Substitutions in a minibinder against ribosomal RNA large subunit methyltransferase H

The target is ribosomal RNA large subunit methyltransferase H from a Hyphomicrobiales bacterium.

Target sequence: MRISVAAVGRLKTGAEKSLAADYFERTQGLCRKAGITKIAITELQESRAAEAKLRLADEGAALAAAVPPQAFRIVLDERGKAMTSEAFTDLIRKRQQEATADLAFLIGGPDGHSPQIRDSSNLLMAFGPATWPHRLVRIMLLEQIYRAVTIMVNHPYHRP

Starting binder sequence: DDDDDDEAVDVLVEFFRYLLDRGRFDWERAIAQMAEAYEEVKRNGADRDRVDALFREFVRENE

A model of the two together, with the target as the first chain:
């Protein structure tokens, strides 16, 4: 199974970028042992349109184009389902058991997601009840993907 | 507003770097503590003394 992460916006140079890169690189080094043949991140530009509706439409089109058209789409949204790390790992295992070829994670920009992106999702997911900045959502997602991979292969990173 | 959140995000990135360097932590508890710290910094600001106090408490709660 392949994992694609499509995220709107740029991380700040320094600690944000290095932290995201560390989790991504850790996952790349381990993911094949968990039956994940590839993980990729596509960073998309924030729309410069003056109106929020136009920005969401531009960003939604870019997100959809950045992931495989047949992917199981997980959209990160504050109103989505909050999951434990174990539940998130079980979700990934279930996608593998059902022979899902592509699992895609979509992270919107500061304005969130268009209705079209939300409506096309197979799952809406959140990190608890808090509203997080979209840049931090990317870091949290990359950590949770790494943690899920470590659970799958019994790596000592995760503690029960 | 992105600029108003930058200080709070910088605090949370520092907390998350600490968790990564430790390698072992309770995700659900850490996320709840980070949410509380984020709201505190948004409400009262990110001066160095306040950030240091929040960080020491965070470290204690995750050991």
């Amino acid at each position: 199974m392949r994992i694609s992460v499509a995220a709107v916006g740029r991380l700040k140079t320094g600690a944000e970028k290095s932290l995201a890169a560390d989790y991504f690189e850790r996952t790349q080094g381990l993911c094949r042992k968990a039956g994940i043949t590839k993980i990729a991140i596509t960073e998309l530009q924030e729309s410069r349109a003056a109106e929020a509706k136009l920005r969401l439409a531009d960003e939604g089109a870019a997100l959809a184009a950045a992931v495989p058209p047949q992917a199981f789409r997980i959209v990160l949204d504050e109103r989505g389902k909050a999951m434990t790390s174990e539940a998130f790992t079980d979700l990934i295992r279930k996608r593998q058991q059902e022979a899902t070829a592509d699992l895609a994670f979509l992270i919107g920009g500061p304005d969130g997601h268009s209705p079209q992106i939300r409506d096309s999702s197979n799952l809406l997911m959140a990190f608890g009840p808090a509203t997080w900045p979209h840049r931090l959502v990317r870091i949290m997602l990359l950590e949770q993907i790494y943690r899920a991979v470590t659970i799958m292969v019994n790596h000592p990173y995760h503690r029960p | 507003d992105d600029d108003d959140d930058d200080e709070a995000v910088d605090v949370l990135v520092e907390f998350f770097r600490y968790l990564l360097d430790r390698g072992r932590f309770d995700w659900e508890r850490a996320i709840a503590q980070m949410a509380e710290a984020y709201e505190e910094v948004k409400r009262n600001g990110a001066d160095r003394d306040r950030v240091d106090a929040l960080f020491r408490e965070f470290v204690r709660e995750n050991e």

Every structure here is predicted, and every statement about binding is drawn from those predictions, not from measurement.

1. Ala35→Arg, in the binder's second helix, ranks better than the starting design and is carried forward. Alanine touches only target Trp132. Arginine keeps that contact, reaches target Ala130 and forms a hydrogen bond with the backbone of target Thr131. The longer side chain probably helps by covering more of this loop, although contacts elsewhere also shift.

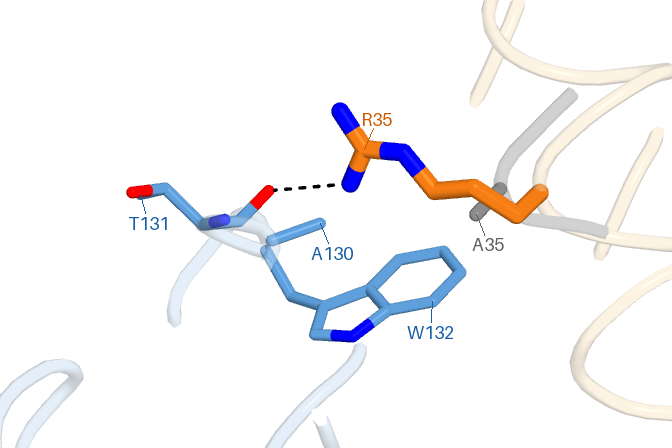
Ala35→Arg beside target Ala130, Thr131 and Trp132, with the old side chain gray, the new one orange and target residues blue. Only one of the repeated predictions is pictured each time, with dashes for its possible hydrogen bonds; the text goes by what most predictions agree on, which may be fewer bonds.

2. Val9→Leu + Phe25→Tyr scores below the best design so far and is dropped. In the binder's first helix, leucine keeps valine's contacts with target Pro133 and Leu136 but loses Arg135. In the binder's loop, the tyrosine side chain adds hydrogen bonds to target Glu143, Arg147 and Tyr157. New hydrogen bonds do not guarantee a gain, and either substitution could be responsible.

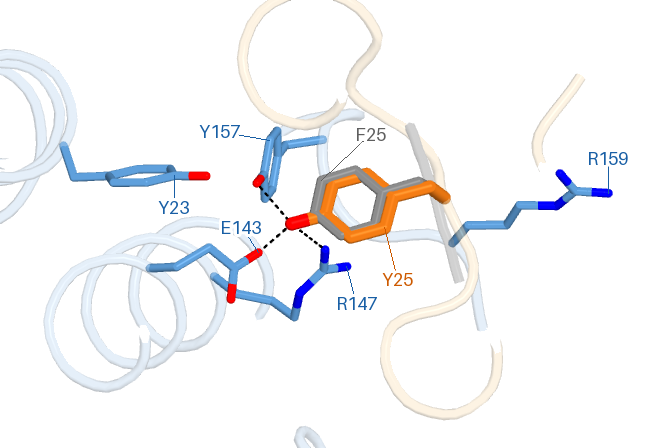
Phe25→Tyr with target Glu143, Arg147 and Tyr157.

3. Val13→Lys + Gly23→Tyr is strongly disfavored by the calculation. Valine rests against target Ala15 and Glu16, whereas lysine finds no lasting partner. Tyrosine forms hydrogen bonds with target Glu143 and Arg147, but the whole binder now sits differently. A charge at a packing position, or bulk in place of a flexible loop glycine, could each upset the original fit.

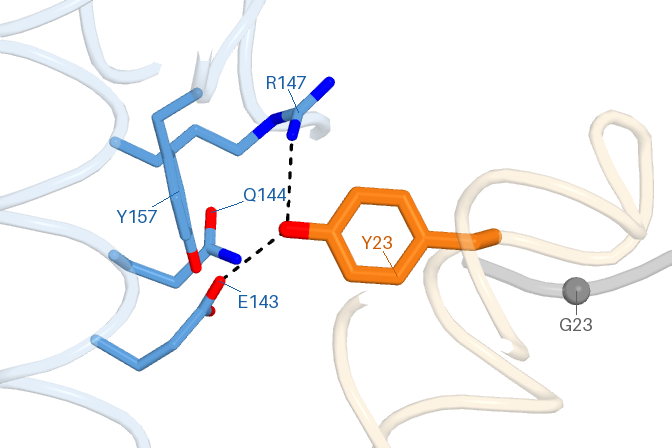
Gly23→Tyr near target Glu143, Gln144, Arg147 and Tyr157, with the old binder overlaid on the new pose.

4. With Tyr38→Val, the modelled interaction gets much weaker. From the binder's second helix, the tyrosine ring lies against target Pro133 and Leu136, while valine meets only target Trp132. This hydrophobic patch seems to need more reach and surface than a short, branched side chain offers.

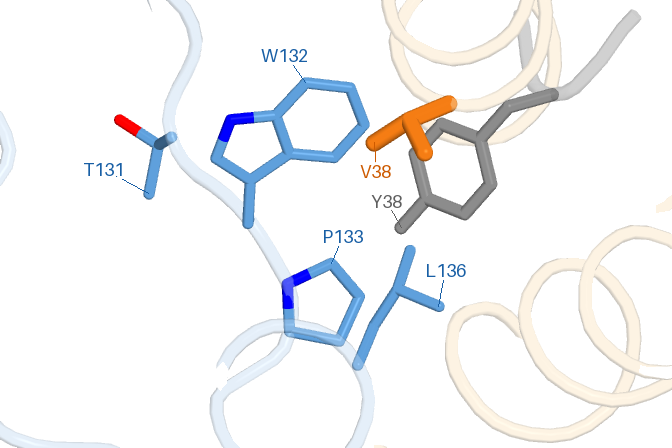
Tyr38→Val beside target Trp132, Pro133 and Leu136.

5. Val9→Ile scores above the best design so far and joins Arg35 in the binder. Isoleucine touches target Pro133 and Leu136 but not Arg135, just as leucine does in trial 2, so these contacts alone do not explain the gain. It may fit more snugly because it adds a carbon while keeping valine's branching next to the backbone.

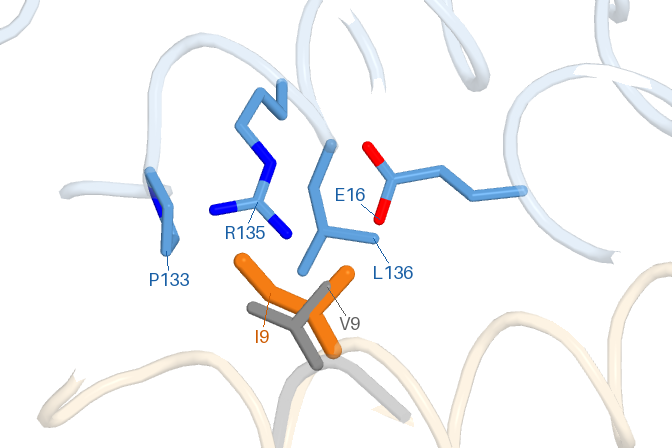
Val9→Ile with target Glu16, Pro133, Arg135 and Leu136.

6. Asp6→Glu leaves the ranking about the same and is not kept. Aspartate, in the binder's first helix, forms a salt bridge with target Arg135, and the longer glutamate also reaches target Lys12. The added pairing may be worth little because water competes for charged groups and flexible side chains lose freedom when they pair.

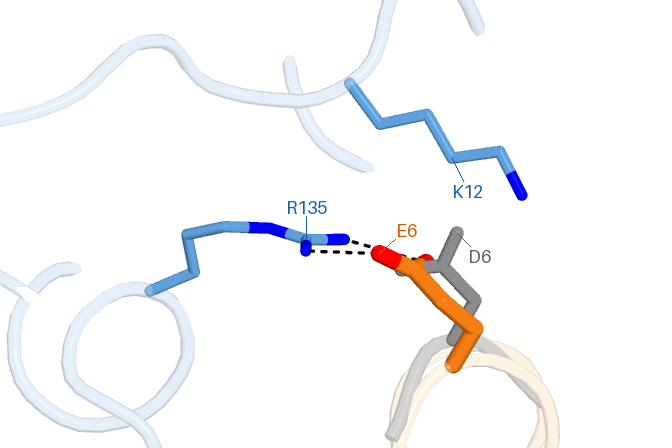
Asp6→Glu with target Lys12 and Arg135.

7. Phe16→Asn + Gly23→Met ranks far worse. Phenylalanine, in the binder's first helix, nestles among target Leu19, Ile139 and Met140. Of these, asparagine retains only Leu19, though it forms a hydrogen bond with target Tyr23. The new methionine makes no stable contact. Lost hydrophobic packing is a plausible cause, but replacing the loop glycine may also matter.

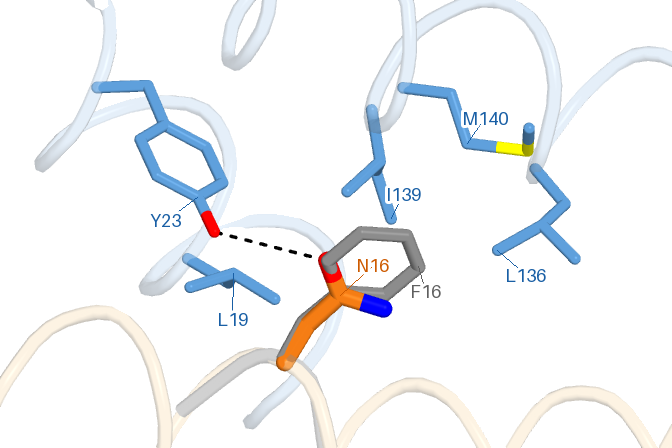
Phe16→Asn among target Leu19, Tyr23, Ile139 and Met140.

8. Glu28→Asp scores about level with the best design so far, which stays in place. Shortening this side chain in the binder's second helix removes its contact with target Thr84 and supplies no replacement. That contact appears to contribute little.

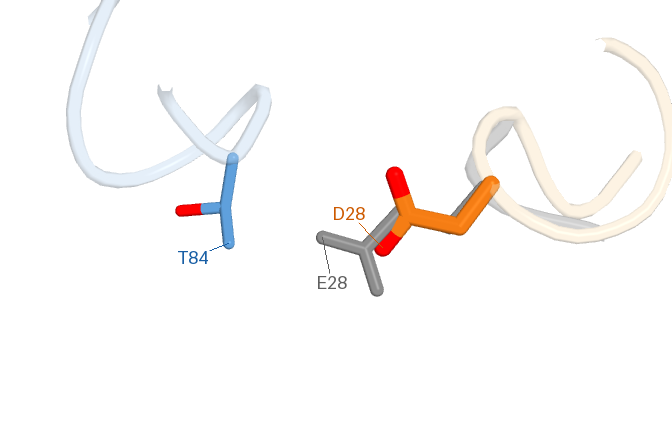
Glu28→Asp near target Thr84.

9. For Asp10→Leu + Phe25→Tyr, the modelled interaction gets much weaker. Leucine touches target Thr13 and removes a negative charge near target Glu16, but gives up a salt bridge to target Lys12. Tyrosine again bonds to target Glu143, Arg147 and Tyr157. Meanwhile, binder Ile9 and Tyr38 both lose touch with target Leu136. These losses may outweigh the new bonds, though neither substitution is tested alone.

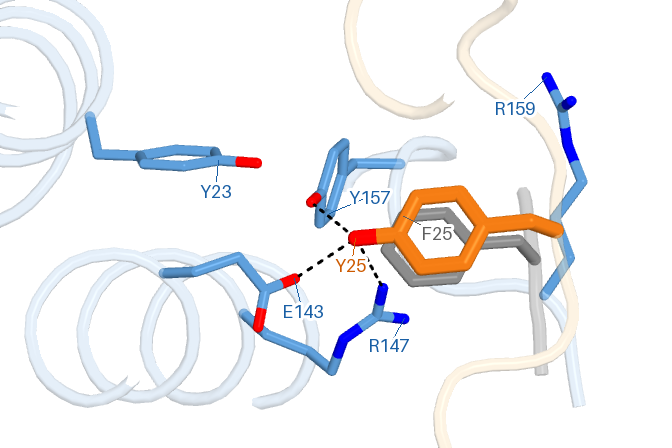
Phe25→Tyr beside target Glu143, Arg147 and Tyr157.

10. Asp6→Ser + Arg17→Gly scores far below the best design so far. Serine trades the salt bridge with target Arg135 for a hydrogen bond to target Lys12. Glycine loses arginine's salt bridge with target Asp22 and only grazes target Leu19. Either lost pairing could matter, as could glycine's tendency to destabilize a helix.

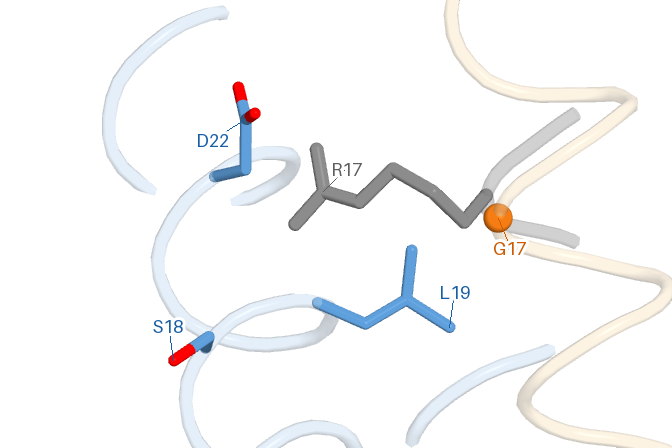
Arg17→Gly with target Ser18, Leu19 and Asp22.

11. Leu20→Tyr makes little difference to the ranking and is set aside. Leucine, in the binder's first helix, already lies against target Asp22, Tyr23 and Arg26. Tyrosine adds contact with target Leu19 and hydrogen bonding to target Arg26. Losses elsewhere may offset this, since binder Val13 leaves target Leu19 and binder Tyr38 leaves target Leu136.

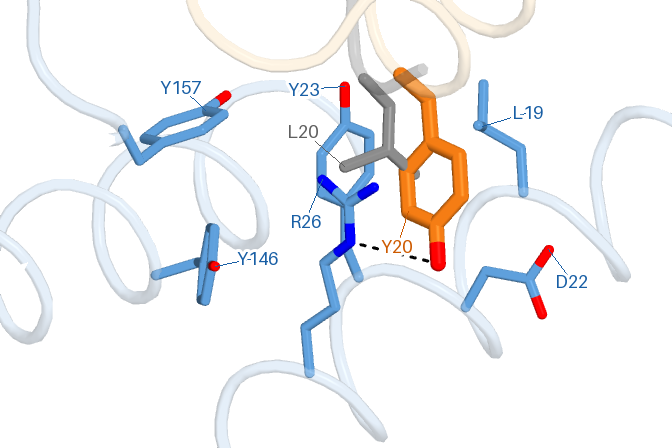
Leu20→Tyr among target Leu19, Asp22, Tyr23 and Arg26.

12. Phe25→Tyr + Tyr38→Phe is favored by the calculation, and both substitutions are carried forward. Binder Tyr25 adds side-chain hydrogen bonds to target Glu143, Arg147 and Tyr157, while binder Phe38 preserves the ring's packing against target Trp132, Pro133 and Leu136. In effect, a hydroxyl leaves a hydrophobic patch and appears at a polar one, which plausibly suits both. Yet Tyr25 forms similar bonds in the disfavored pairs of trials 2 and 9, so the gain can only be assigned to the combination.

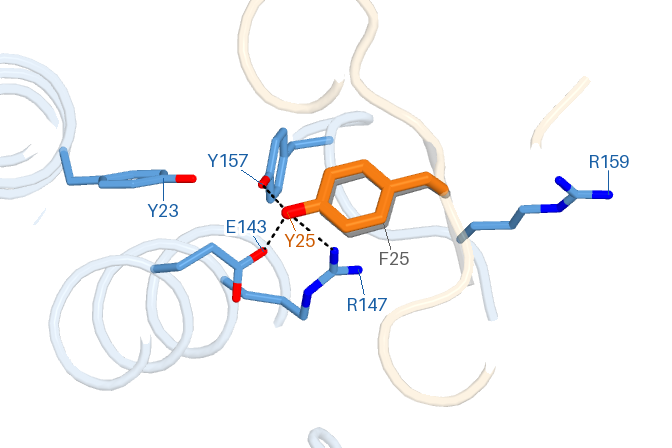
Phe25→Tyr near target Glu143, Arg147 and Tyr157.

13. Asp6→Glu + Asp10→Ala ranks worse. Glutamate keeps the salt bridges to target Lys12 and Arg135 but comes close to the like charge of target Glu16. Alanine relieves a similar repulsion and makes no lasting contact. Since Asp6→Glu alone is neutral in trial 6, the alanine or the combination may be responsible, although the surrounding binder has since changed.

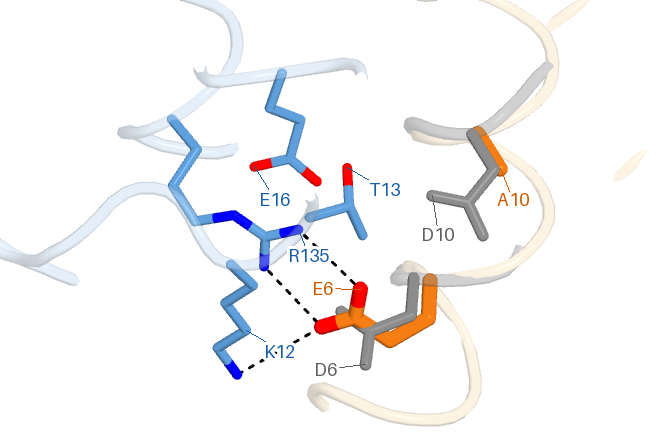
Asp6→Glu + Asp10→Ala with target Lys12, Thr13, Glu16 and Arg135.

14. Asp6→Gly + Phe16→Trp is heavily disfavored by the calculation. Glycine forfeits the salt bridges to target Lys12 and Arg135. Tryptophan keeps phenylalanine's partners and adds target Glu143, but binder Leu12 loses contact with target Trp132 and Leu136. The cause could be the missing charge, a looser helix or crowding by the larger ring.

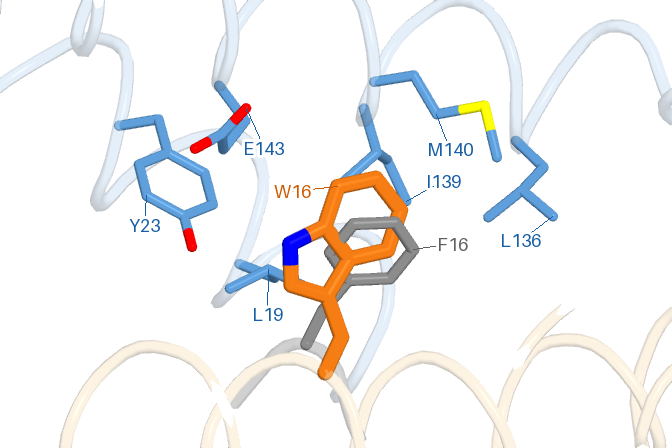
Phe16→Trp among target Leu19, Ile139, Met140 and Glu143.

15. With Phe16→Leu + Ile31→Leu, the modelled interaction is essentially unchanged, and neither substitution is kept. Binder Leu16 holds target Leu19 but loses Ile139 and Met140. Binder Leu31 stays on target Trp132 and exchanges target Met140 for Phe127. A ring at binder position 16 thus seems dispensable in this pairing, perhaps because the replacement is still hydrophobic.

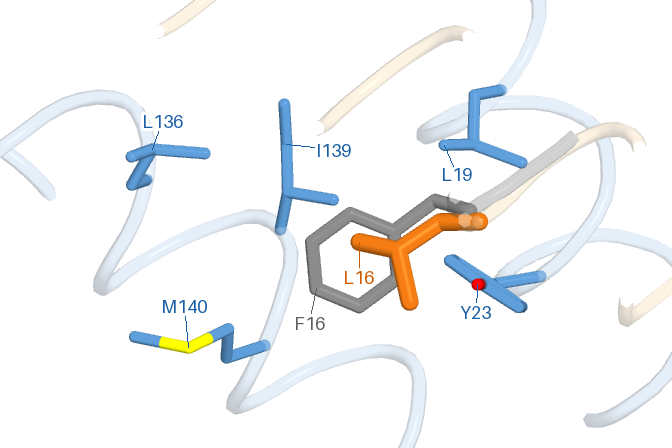
Phe16→Leu with target Leu19, Ile139 and Met140.

16. Tyr25→Ser + Arg35→Glu ranks about even with the best design so far and is not adopted. Serine loses the ring's packing and the bond to target Glu143, but still bonds to target Arg147, and its backbone pairs with that of target Tyr157 and Arg159. Glutamate lies against target Ala130 and Trp132, as arginine does. Length may therefore matter more than charge at binder position 35, unless the two substitutions offset each other.

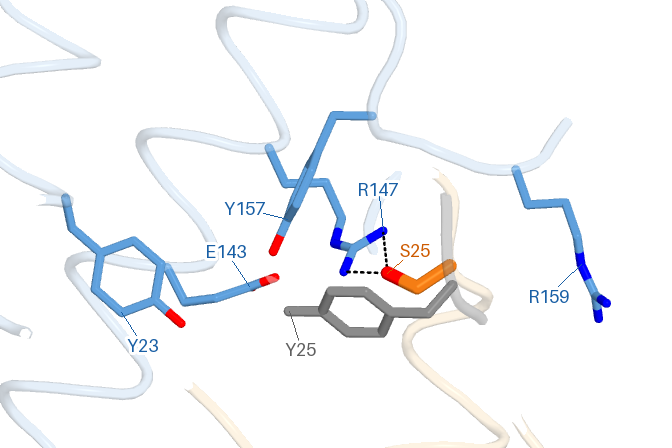
Tyr25→Ser beside target Glu143, Arg147, Tyr157 and Arg159.

17. Arg17→Glu + Glu63→Asp weakens the modelled interaction. Arginine forms a hydrogen bond with target Ser18, leans on Leu19 and pairs with Asp22, whereas its replacement only brushes target Ala15 and Leu19. Binder position 63, at the chain's end, has little contact to lose. The charge reversal near target Asp22 is the likelier cause, though it is not isolated.

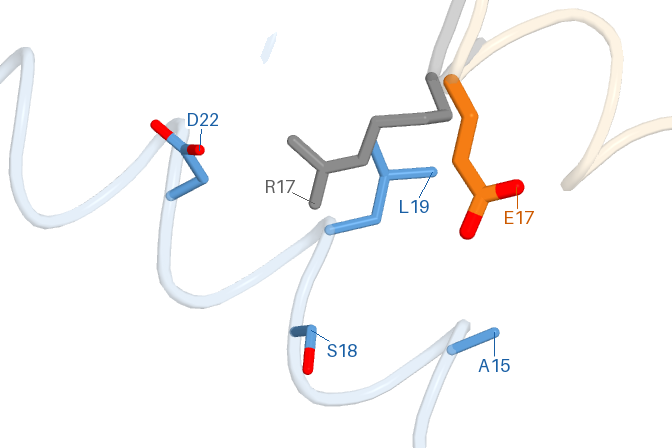
Arg17→Glu near target Ala15, Ser18, Leu19 and Asp22.

18. Trp27→His scores below the best design so far. Tryptophan, in the binder's second helix, spreads across target Met140, Glu143, Gln144 and Arg147. Histidine forms a hydrogen bond with target Glu143 but no longer reaches Met140. The polar bond apparently cannot make up for the broad surface of the larger ring.

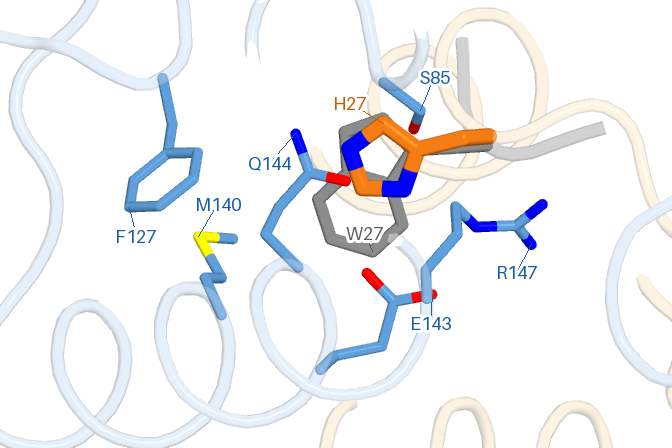
Trp27→His with target Met140, Glu143, Gln144 and Arg147.

The best design overall comes from trial 12 and carries Val9→Ile + Phe25→Tyr + Ala35→Arg + Tyr38→Phe. It ranks far better than the starting design, and its interface is predicted with confidence.

Final binder sequence: DDDDDDEAIDVLVEFFRYLLDRGRYDWERAIAQMREAFEEVKRNGADRDRVDALFREFVRENE

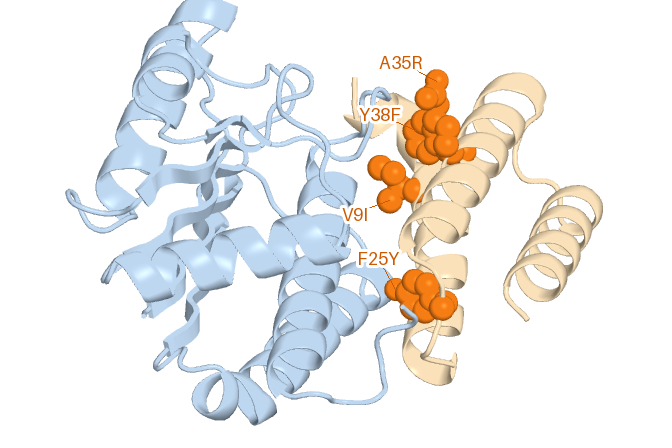
The final complex, with the target pale blue, the binder pale orange and the side chains that differ from the start as orange spheres.

Against this target, the predictions favor broad hydrophobic packing supported by polar contacts. Binder positions 9, 12, 31 and 38 cover the patch formed by target Trp132, Pro133 and Leu136, with isoleucine preferred at 9 and an aromatic ring at 38. A long side chain at binder position 35 extends that cover to target Ala130. Around target Leu19 and Met140, the calculation favors tryptophan at binder position 27 and phenylalanine at 16, where leucine is also tolerated alongside binder Leu31. Binder Val13 and Leu20 line the target helix running from Ala15 to Arg26.

Among polar contacts, the favored designs keep an acid at binder position 6 for target Lys12 and Arg135, and arginine at 17 for target Asp22. Binder Tyr25, which bonds to target Glu143, Arg147 and Tyr157, is favored together with binder Phe38.

The predictions argue against shrinking the rings at binder positions 27 and 38. With less certainty, because the evidence comes from paired substitutions, they also discourage removing the charges at binder positions 6, 10 and 17, putting lysine at 13, putting asparagine or tryptophan at 16, and replacing the loop glycine at 23.